The target is an ACB domain-containing protein from leotiomyceta: MPAPQSAQFKKAVEDSRKLKQKPSDTELLDMYALFKQGTQDPPIEQTNAPGMFELKEKAKRNAWQKVVDAGTSPQDAQTQYIKLVGSLKSKYGYDG

The starting antibody Fv has heavy (H:) and light (L:) chains, each numbered sequentially, while target residues take no prefix: VH: QITLKESGPTLVKPTQTLTLTCTFSGFSLSEPYFMISWIRQPPGKALEWLASIISSDDTAYNPSLKSRLTVTKDTSKNQVVLTMTNMDPVDTATYYCARVADSTIDYWGQGTLVTVSS VL: DIQMTQSPSSLSTSVGDRVTITCRASQDIGDYLAWYQQKPGKAPKLLIYDADRLRSGVASRFSGSGSGTDFTFTISSLQPEDVATYFCQQNKKLPYTFGQGTKLEIK

Predicted structure:
């Protein structure tokens, strides 16, 4: 059940692809986690756990699980994503 | 500083068992999200993944070689050991141990050439 | 197993030229692709991970692109020190598999 996406969130997603430099791996994990929680497409409980040796997928799921465990609603995740992208635009510049 | 180094015999006769030790420093295999992989390269040929081991002692093996491979670790010594049974001349290769972080091999040992010959 | 097919198998070109090497996966691997440089007698060195991310400390003339099954590695302006064999590796599924390599030489 996908969550409705705000106009500000959709713009932040678009802007995140226009950063002049690629964010750090930690920043990318944070963006991933908030995006997945914000969109619920699908929710984390409807996904398969990564395999034991899929280290990158495990890191991504762990970052997402932390956002879930913090009780972050899809709406709050979208708001946090918008703030994160705003800070990344300031840090790295963007083309738009 | 992250380093890995392979040690063991450089000459093995057919049917013998190869034992190689990877000694590493600058990280611990007790940390999640790291694993050690063994990879070999026959002269002039493509690299071939052999096996991986993670912090929980769980191991994965190349299915084509699974019956011949065993990997163990000693976290206190920062060592990982590869055992490969029933060696054959086609197993002649440079053997590497490597660190995997987030599914990417980011550091390689220098490699050790193992020749299998009568 | 996921097969990685790399082309060309060898390439001879001039300093300053643009070099392009391609890699094709037999199934969709998303962006789970790395590029390595291997000089004779040396261990491989990671240049590019996640298809298009340059490893810290690697020269900016190296780049990667692609997703899914088709990937490209580029050296924008070949330097003498770039003589090496280059190969791709998928890290989506075990067993990890490698391209057969491209031997790069200078005319």
């Amino acid at each position: 059940m996908p969550a409705p996406q705000s106009a500000q969130f959709k713009k932040a997603v678009e802007d995140s692809r226009k950063l002049k430099q690629k964010p750090s791996d930690t920043e990318l994990l944070d963006m991933y986690a908030l995006f997945k929680q914000g969109t619920q497409d699908p929710p984390i409980e409807q996904t398969n756990a990564p395999g034991m040796f899929e280290l990158k997928e495990k890191a991504k799921r762990n970052a997402w699980q932390k956002v879930v465990d913090a009780g972050t609603s899809p709406q709050d995740a979208q708001t946090q994503y918008i703030k994160l992208v705003g800070s990344l635009k300031s840090k790295y510049g963007y083309d738009g | 500083q992250i380093t890995l180094k392979e040690s063991g015999p450089t000459l093995v006769k057919p049917t013998q068992t190869l034992t190689l030790t990877c000694t590493f420093s600058g990280f611990s295999l007790s940390e999640p999200y790291f694993m050690i992989s063994w990879i070999r390269q026959p002269p002039g040929k493509a690299l071939e993944w052999l096996a991986s081991i993670i912090s929980s002692d769980d191991t994965a093996y190349n299915p084509s070689l699974k019956s011949r491979l065993t990997v163990t670790k000693d976290t206190s010594k920062n060592q990982v050991v590869l055992t490969m049974t029933n060696m054959d001349p086609v197993d002649t290769a440079t053997y590497y141990c490597a660190r995997v972080a987030d599914s990417t091999i980011d550091y390689w040992g220098q490699g050790t050439l193992v020749t299998v010959s009568s | 197993d996921i097969q990685m097919t790399q082309s060309p198998s060898s390439l001879s070109t001039s300093v300053g030229d643009r070099v392009t090497i391609t890699c094709r996966a037999s199934q969709d691997i998303g962006d789970y692709l790395a590029w390595y440089q291997q000089k004779p007698g040396k261990a491989p060195k990671l240049l590019i991970y996640d298809a298009d991310r340059l490893r810290s400390g690697v020269a900016s003339r190296f780049s990667g692109s692609g997703s899914g099954t088709d990937f490209t590695f580029t050296i924008s302006s070949l330097q003498p020190e770039d003589v090496a064999t280059y190969f791709c590796q998928q890290n989506k599924k075990l067993p990890y598999t490698f391209g057969q390599g491209t031997k790069l030489e200078i005319k």

All structures here are computed, and every effect on binding is judged from those predicted complexes rather than measured.

## Design 1

What does H:S103A, in CDR-H3, do to the starting antibody?

Predicted binding is reduced. The serine hydrogen-bonds to the backbone of L55 and K56, and with alanine the antibody cannot be placed reliably, probably for want of that hydroxyl. The start remains the template, the best design so far.

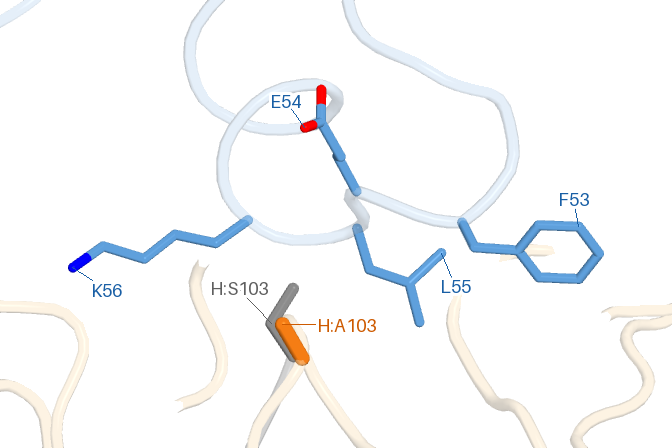
H:S103A is overlaid on the earlier pose near F53, E54, L55 and K56, with the old side chain gray, the new one orange and the target blue. Dashes in these pictures mark polar contacts in a single prediction; the description keeps to bonds found in a majority of the models.

## Design 2

How does L:R53L fare in CDR-L2?

It is expected to hurt. The arginine lies against K22, hydrogen-bonds to the P23 backbone and forms a salt bridge with D25. Leucine cannot supply these polar interactions, which may explain why its complex is uncertain.

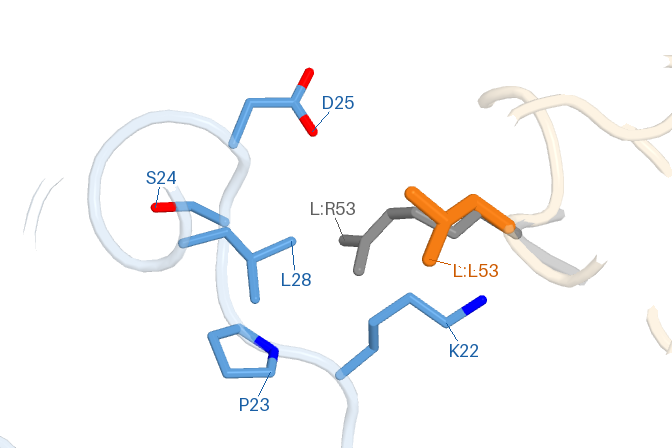
L:R53L is shown with target residues K22 to D25 and L28.

## Design 3

What about L:D50Q with L:R53W, in the same loop?

This design is predicted to bind more weakly, with no dependable placement. The substitutions remove the charges that pair L:D50 with K56 and L:R53 with D25, and either loss could be responsible.

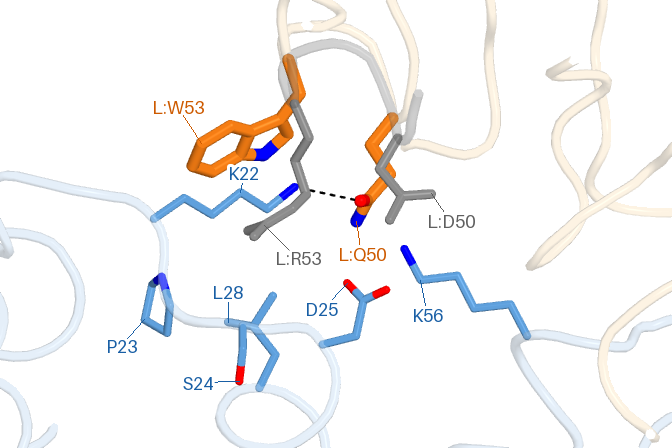
L:D50Q and L:R53W appear with K22 to D25, L28 and K56.

## Design 4

What happens when H:F34Y, in CDR-H1, accompanies L:R53N?

Predicted binding is reduced, and the new contacts are unresolved. H:F34 only grazes L55, while asparagine lacks the reach and charge of L:R53. Losing the arginine is a plausible cause, though the tyrosine may contribute.

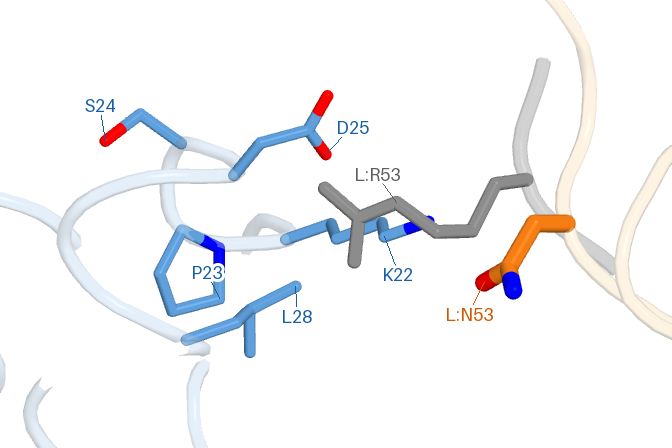
L:R53N is shown beside K22 to D25 and L28.

## Design 5

How does H:F34V combined with H:S103N compare?

Predicted binding is greatly improved. H:V34 still only brushes L55, but neighboring H:Y33 gains packing against L55 and K58, perhaps because the smaller residue lets the loop settle. H:N103 keeps the serine's hydrogen bonds, adds another to the F53 backbone and rests against E54 and L55. Neither substitution can be credited alone, and both enter the template.

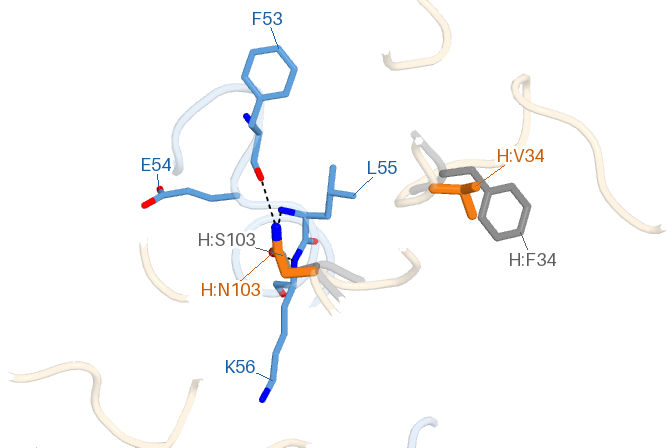
H:F34V and H:S103N appear with F53 to K56.

## Design 6

Does L:Y32W, in CDR-L1, make a difference?

Predicted binding is essentially unchanged, so the template stays. Tryptophan covers K56 and E57 as tyrosine does, but drops the hydrogen bond to E57. H:Y33 also loses its packing on L55, and H:N103 on E54. An aromatic face seems to matter more here than the hydroxyl.

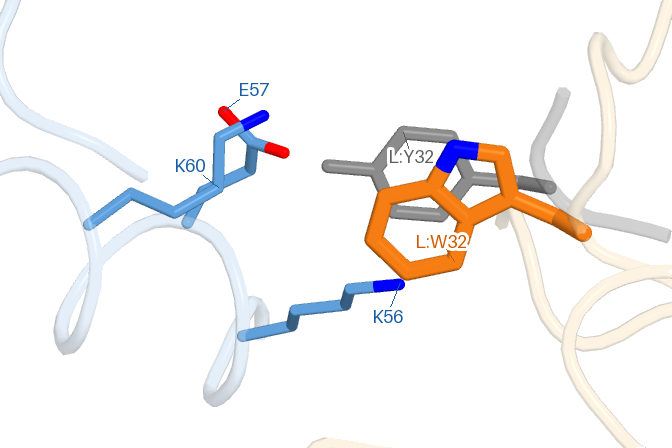
L:Y32W is shown with K56, E57 and K60.

## Design 7

What follows from pairing H:A60W, in CDR-H2, with L:D50Y?

The pair is expected to hurt badly, and no reliable complex emerges. In the template, H:A60 sits against F53 and L:D50 pairs with K56. Tryptophan may crowd the phenylalanine, while tyrosine gives up the salt bridge, but the effects cannot be separated.

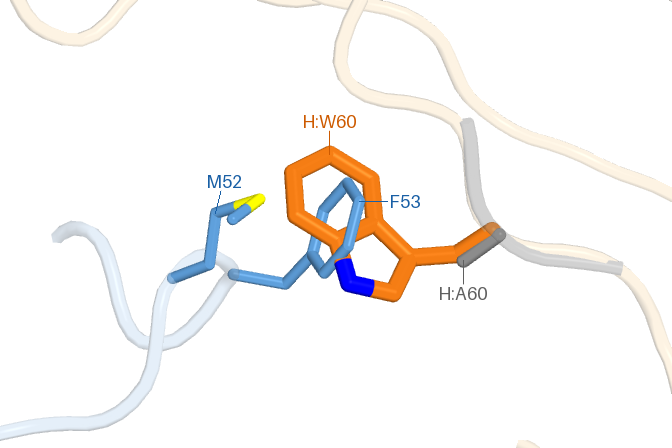
H:A60W is overlaid on the earlier pose near M52 and F53.

## Design 8

What if the reversion H:V34F comes with the framework substitution L:Y49N?

The antibody is predicted to bind far more weakly, and its position becomes uncertain. L:Y49 hydrogen-bonds to D25, which the shorter asparagine may not reach. H:V34 hardly meets L55, but restoring phenylalanine could disturb its loop.

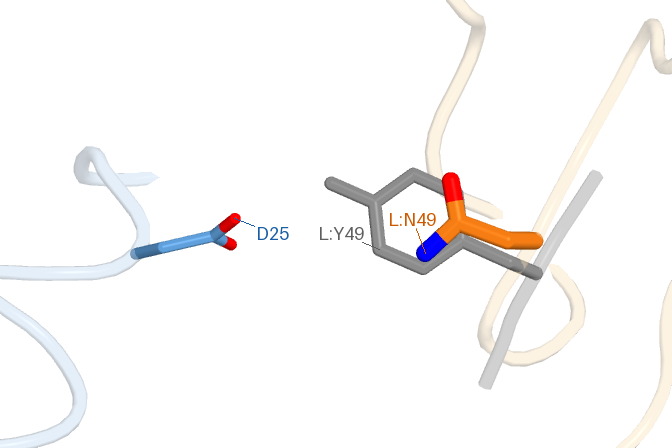
L:Y49N is shown with D25.

## Design 9

How do H:Y33A and L:Y32W fare together?

Predicted binding is sharply reduced. H:Y33 lies across L55, K58 and A59, whereas alanine scarcely reaches L55. L:W32 again covers K56 and E57 without the hydrogen bond, H:N103 loses its packing on E54, and L:R53 comes near the like charge of K22. Since L:Y32W alone is about neutral, the missing H:Y33 ring is the likely cause.

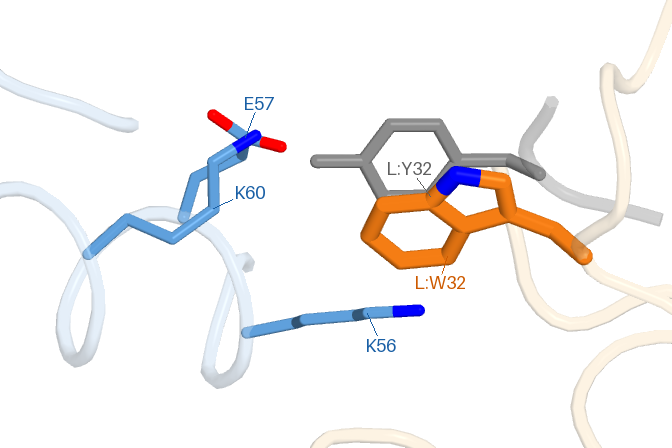
L:Y32W appears beside K56, E57 and K60.

## Design 10

What does H:D102L do in CDR-H3?

It is expected to help, and it joins the template. Leucine keeps the aspartate's contact with K56 and also reaches D25. Removing a negative charge near that acidic residue may account for the gain, along with the added packing. Meanwhile, H:N103 shifts its packing from E54 and L55 to K56 and loses its hydrogen bond to F53.

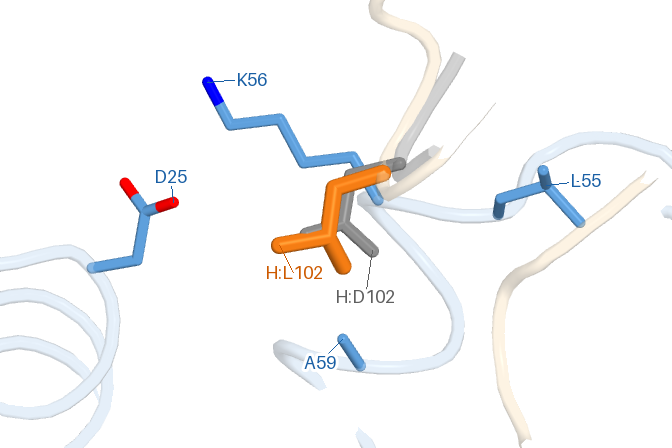
H:D102L is shown with D25, L55, K56 and A59.

## Design 11

What is the effect of L:D50P with L:D52K?

This design is predicted to bind much more weakly. The salt bridges from L:D50 to K56 and from L:D52 to K22 disappear, with proline only skimming K56 and lysine finding no lasting partner. L:R53 also loses its bond to P23. H:N103 trades K56 packing for renewed contact with F53 and L55, apparently too little to offset the lost charge pairing or any strain from proline.

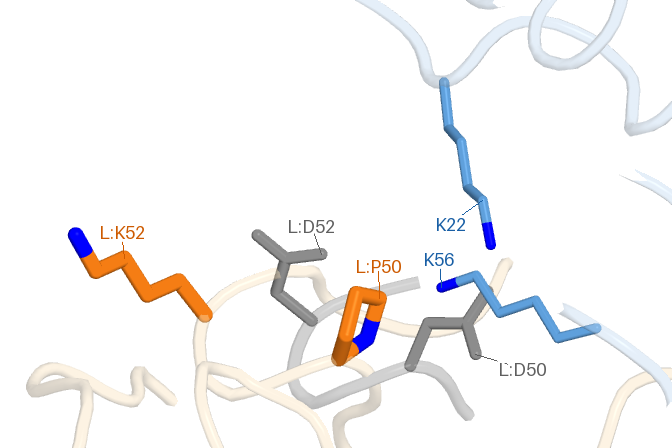
L:D50P and L:D52K appear with K22 and K56.

## Design 12

Do H:I54L and H:N103S alter the picture?

Predicted binding is about unchanged, and neither is kept. Leucine lies against M52 and F53 as isoleucine does. Serine gives up packing on K56 but retains the backbone hydrogen bonds to L55 and K56, which seem to be this position's main job.

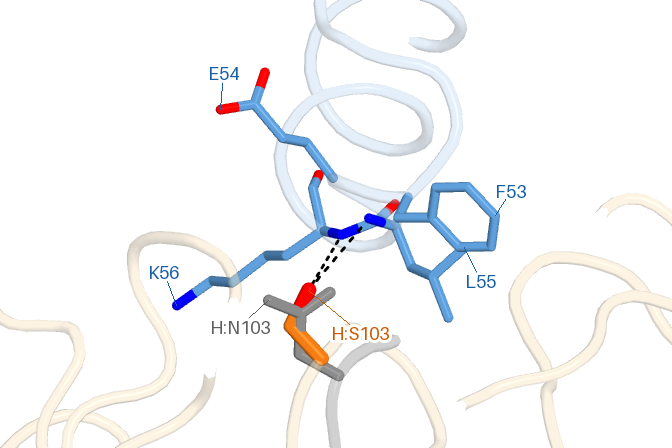
H:N103S is shown with F53 to K56.

## Design 13

What comes of H:A60I together with L:D31Y?

They are expected to hurt. Isoleucine still contacts F53, and tyrosine makes no stable contact where L:D31 lightly touches K56. These contacts do not clearly explain the drop, though extra bulk or lost negative charge could contribute.

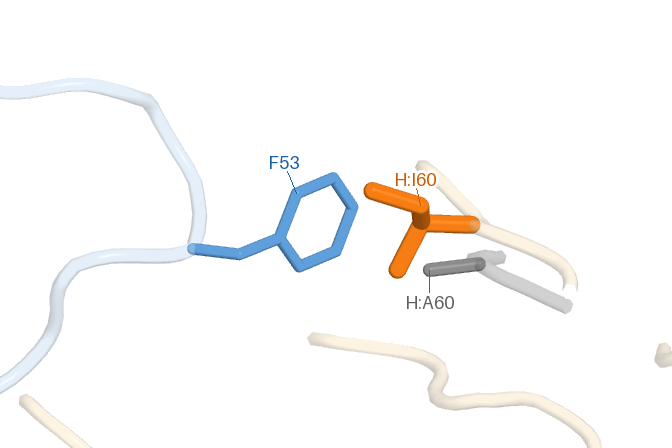
H:A60I is shown beside F53.

## Design 14

How does H:A101R perform alongside H:N103S?

The design is predicted to bind more tightly and becomes the template. Alanine has no steady partner, whereas arginine forms a salt bridge with D25. Serine preserves the backbone hydrogen bonds, although neither it nor H:L102 now packs against K56. The salt bridge is the likelier source of the gain, but H:A101R is not tested alone.

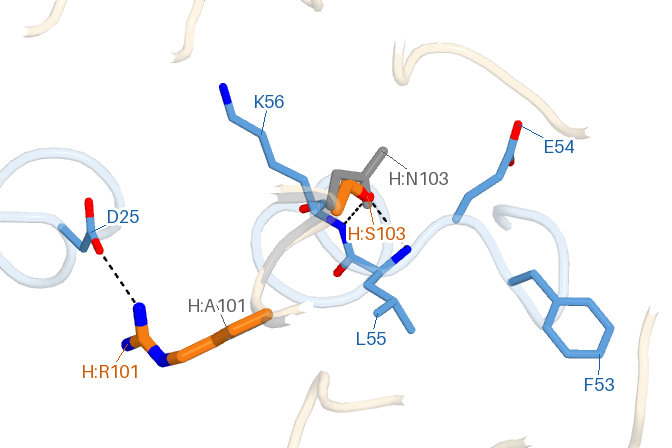
H:A101R and H:N103S appear with D25 and F53 to K56.

## Design 15

What does H:V34I change?

Predicted binding stays about level, and the template keeps valine. Both side chains make only glancing contact with L55. The salt bridge between L:D52 and K22 is lost without evident cost, suggesting that it is dispensable here.

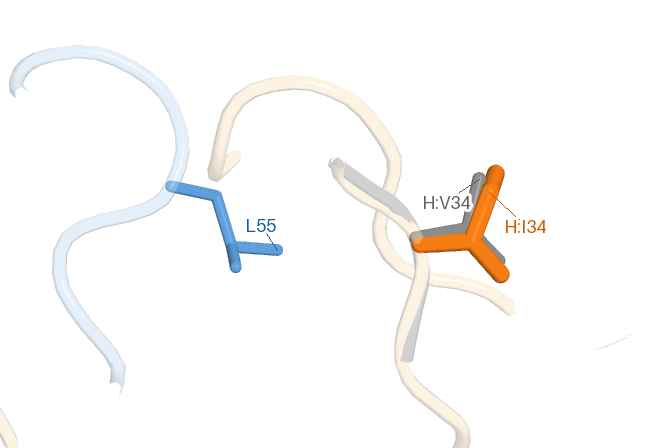
H:V34I is shown with L55.

## Design 16

Where do H:D58N and H:S103N leave the antibody?

Predicted binding is roughly unchanged, so the template stands. H:N58 meets M52 as the aspartate does, suggesting that this contact needs no charge. H:N103 keeps the backbone bonds, and both it and H:L102 gain packing on K56, while L:Y32 loses its packing on E57.

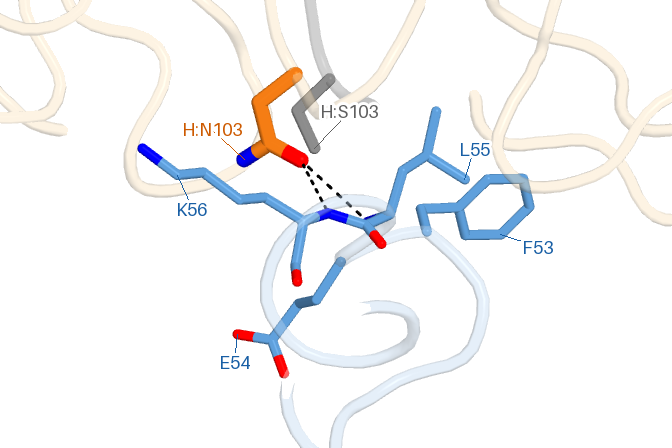
H:S103N is shown beside F53 to K56.

## The overall picture

Which design comes out best?

Design 14, which differs from the start by H:F34V, H:A101R and H:D102L, has a confidently modelled interface and is predicted to bind far more tightly than the start: VH: QITLKESGPTLVKPTQTLTLTCTFSGFSLSEPYVMISWIRQPPGKALEWLASIISSDDTAYNPSLKSRLTVTKDTSKNQVVLTMTNMDPVDTATYYCARVRLSTIDYWGQGTLVTVSS VL: DIQMTQSPSSLSTSVGDRVTITCRASQDIGDYLAWYQQKPGKAPKLLIYDADRLRSGVASRFSGSGSGTDFTFTISSLQPEDVATYFCQQNKKLPYTFGQGTKLEIK

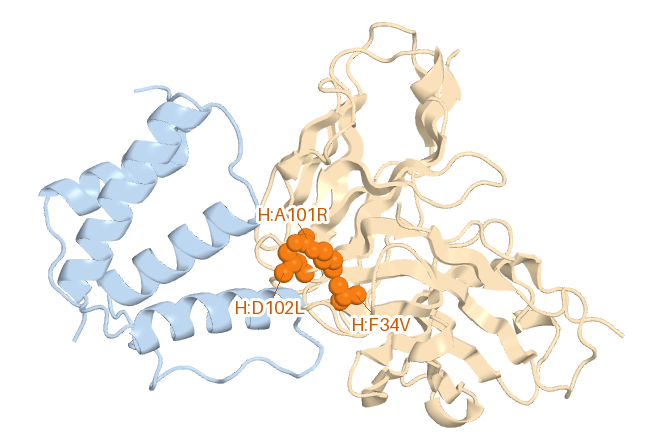
The final complex has the target in pale blue and the binder in pale orange, with side chains that differ from the start as orange spheres.

What does this target want from a binder?

The predictions favor complementary charges beside a hydrophobic patch. H:R101 pairs with D25 and L:D50 with K56, while leucine is preferred to aspartate at H:102, near D25. L:R53 lies along K22 and L28 and bonds to the P23 backbone. The nonpolar M52, F53 and L55 are covered by H:M35, H:I54, H:A60 and L:L94, with aspartate or asparagine at H:58.

They also favor aromatic rings at H:33, against K58 and A59, and at L:32, against K56 and E57. H:103 calls for serine or asparagine to bond to the target backbone, and H:34 accommodates valine or isoleucine. They argue against alanine at H:33 or H:103 and against replacing L:R53. Designs that enlarge H:A60 or replace L:D50 or L:Y49 also fare worse, although that evidence comes only from paired substitutions.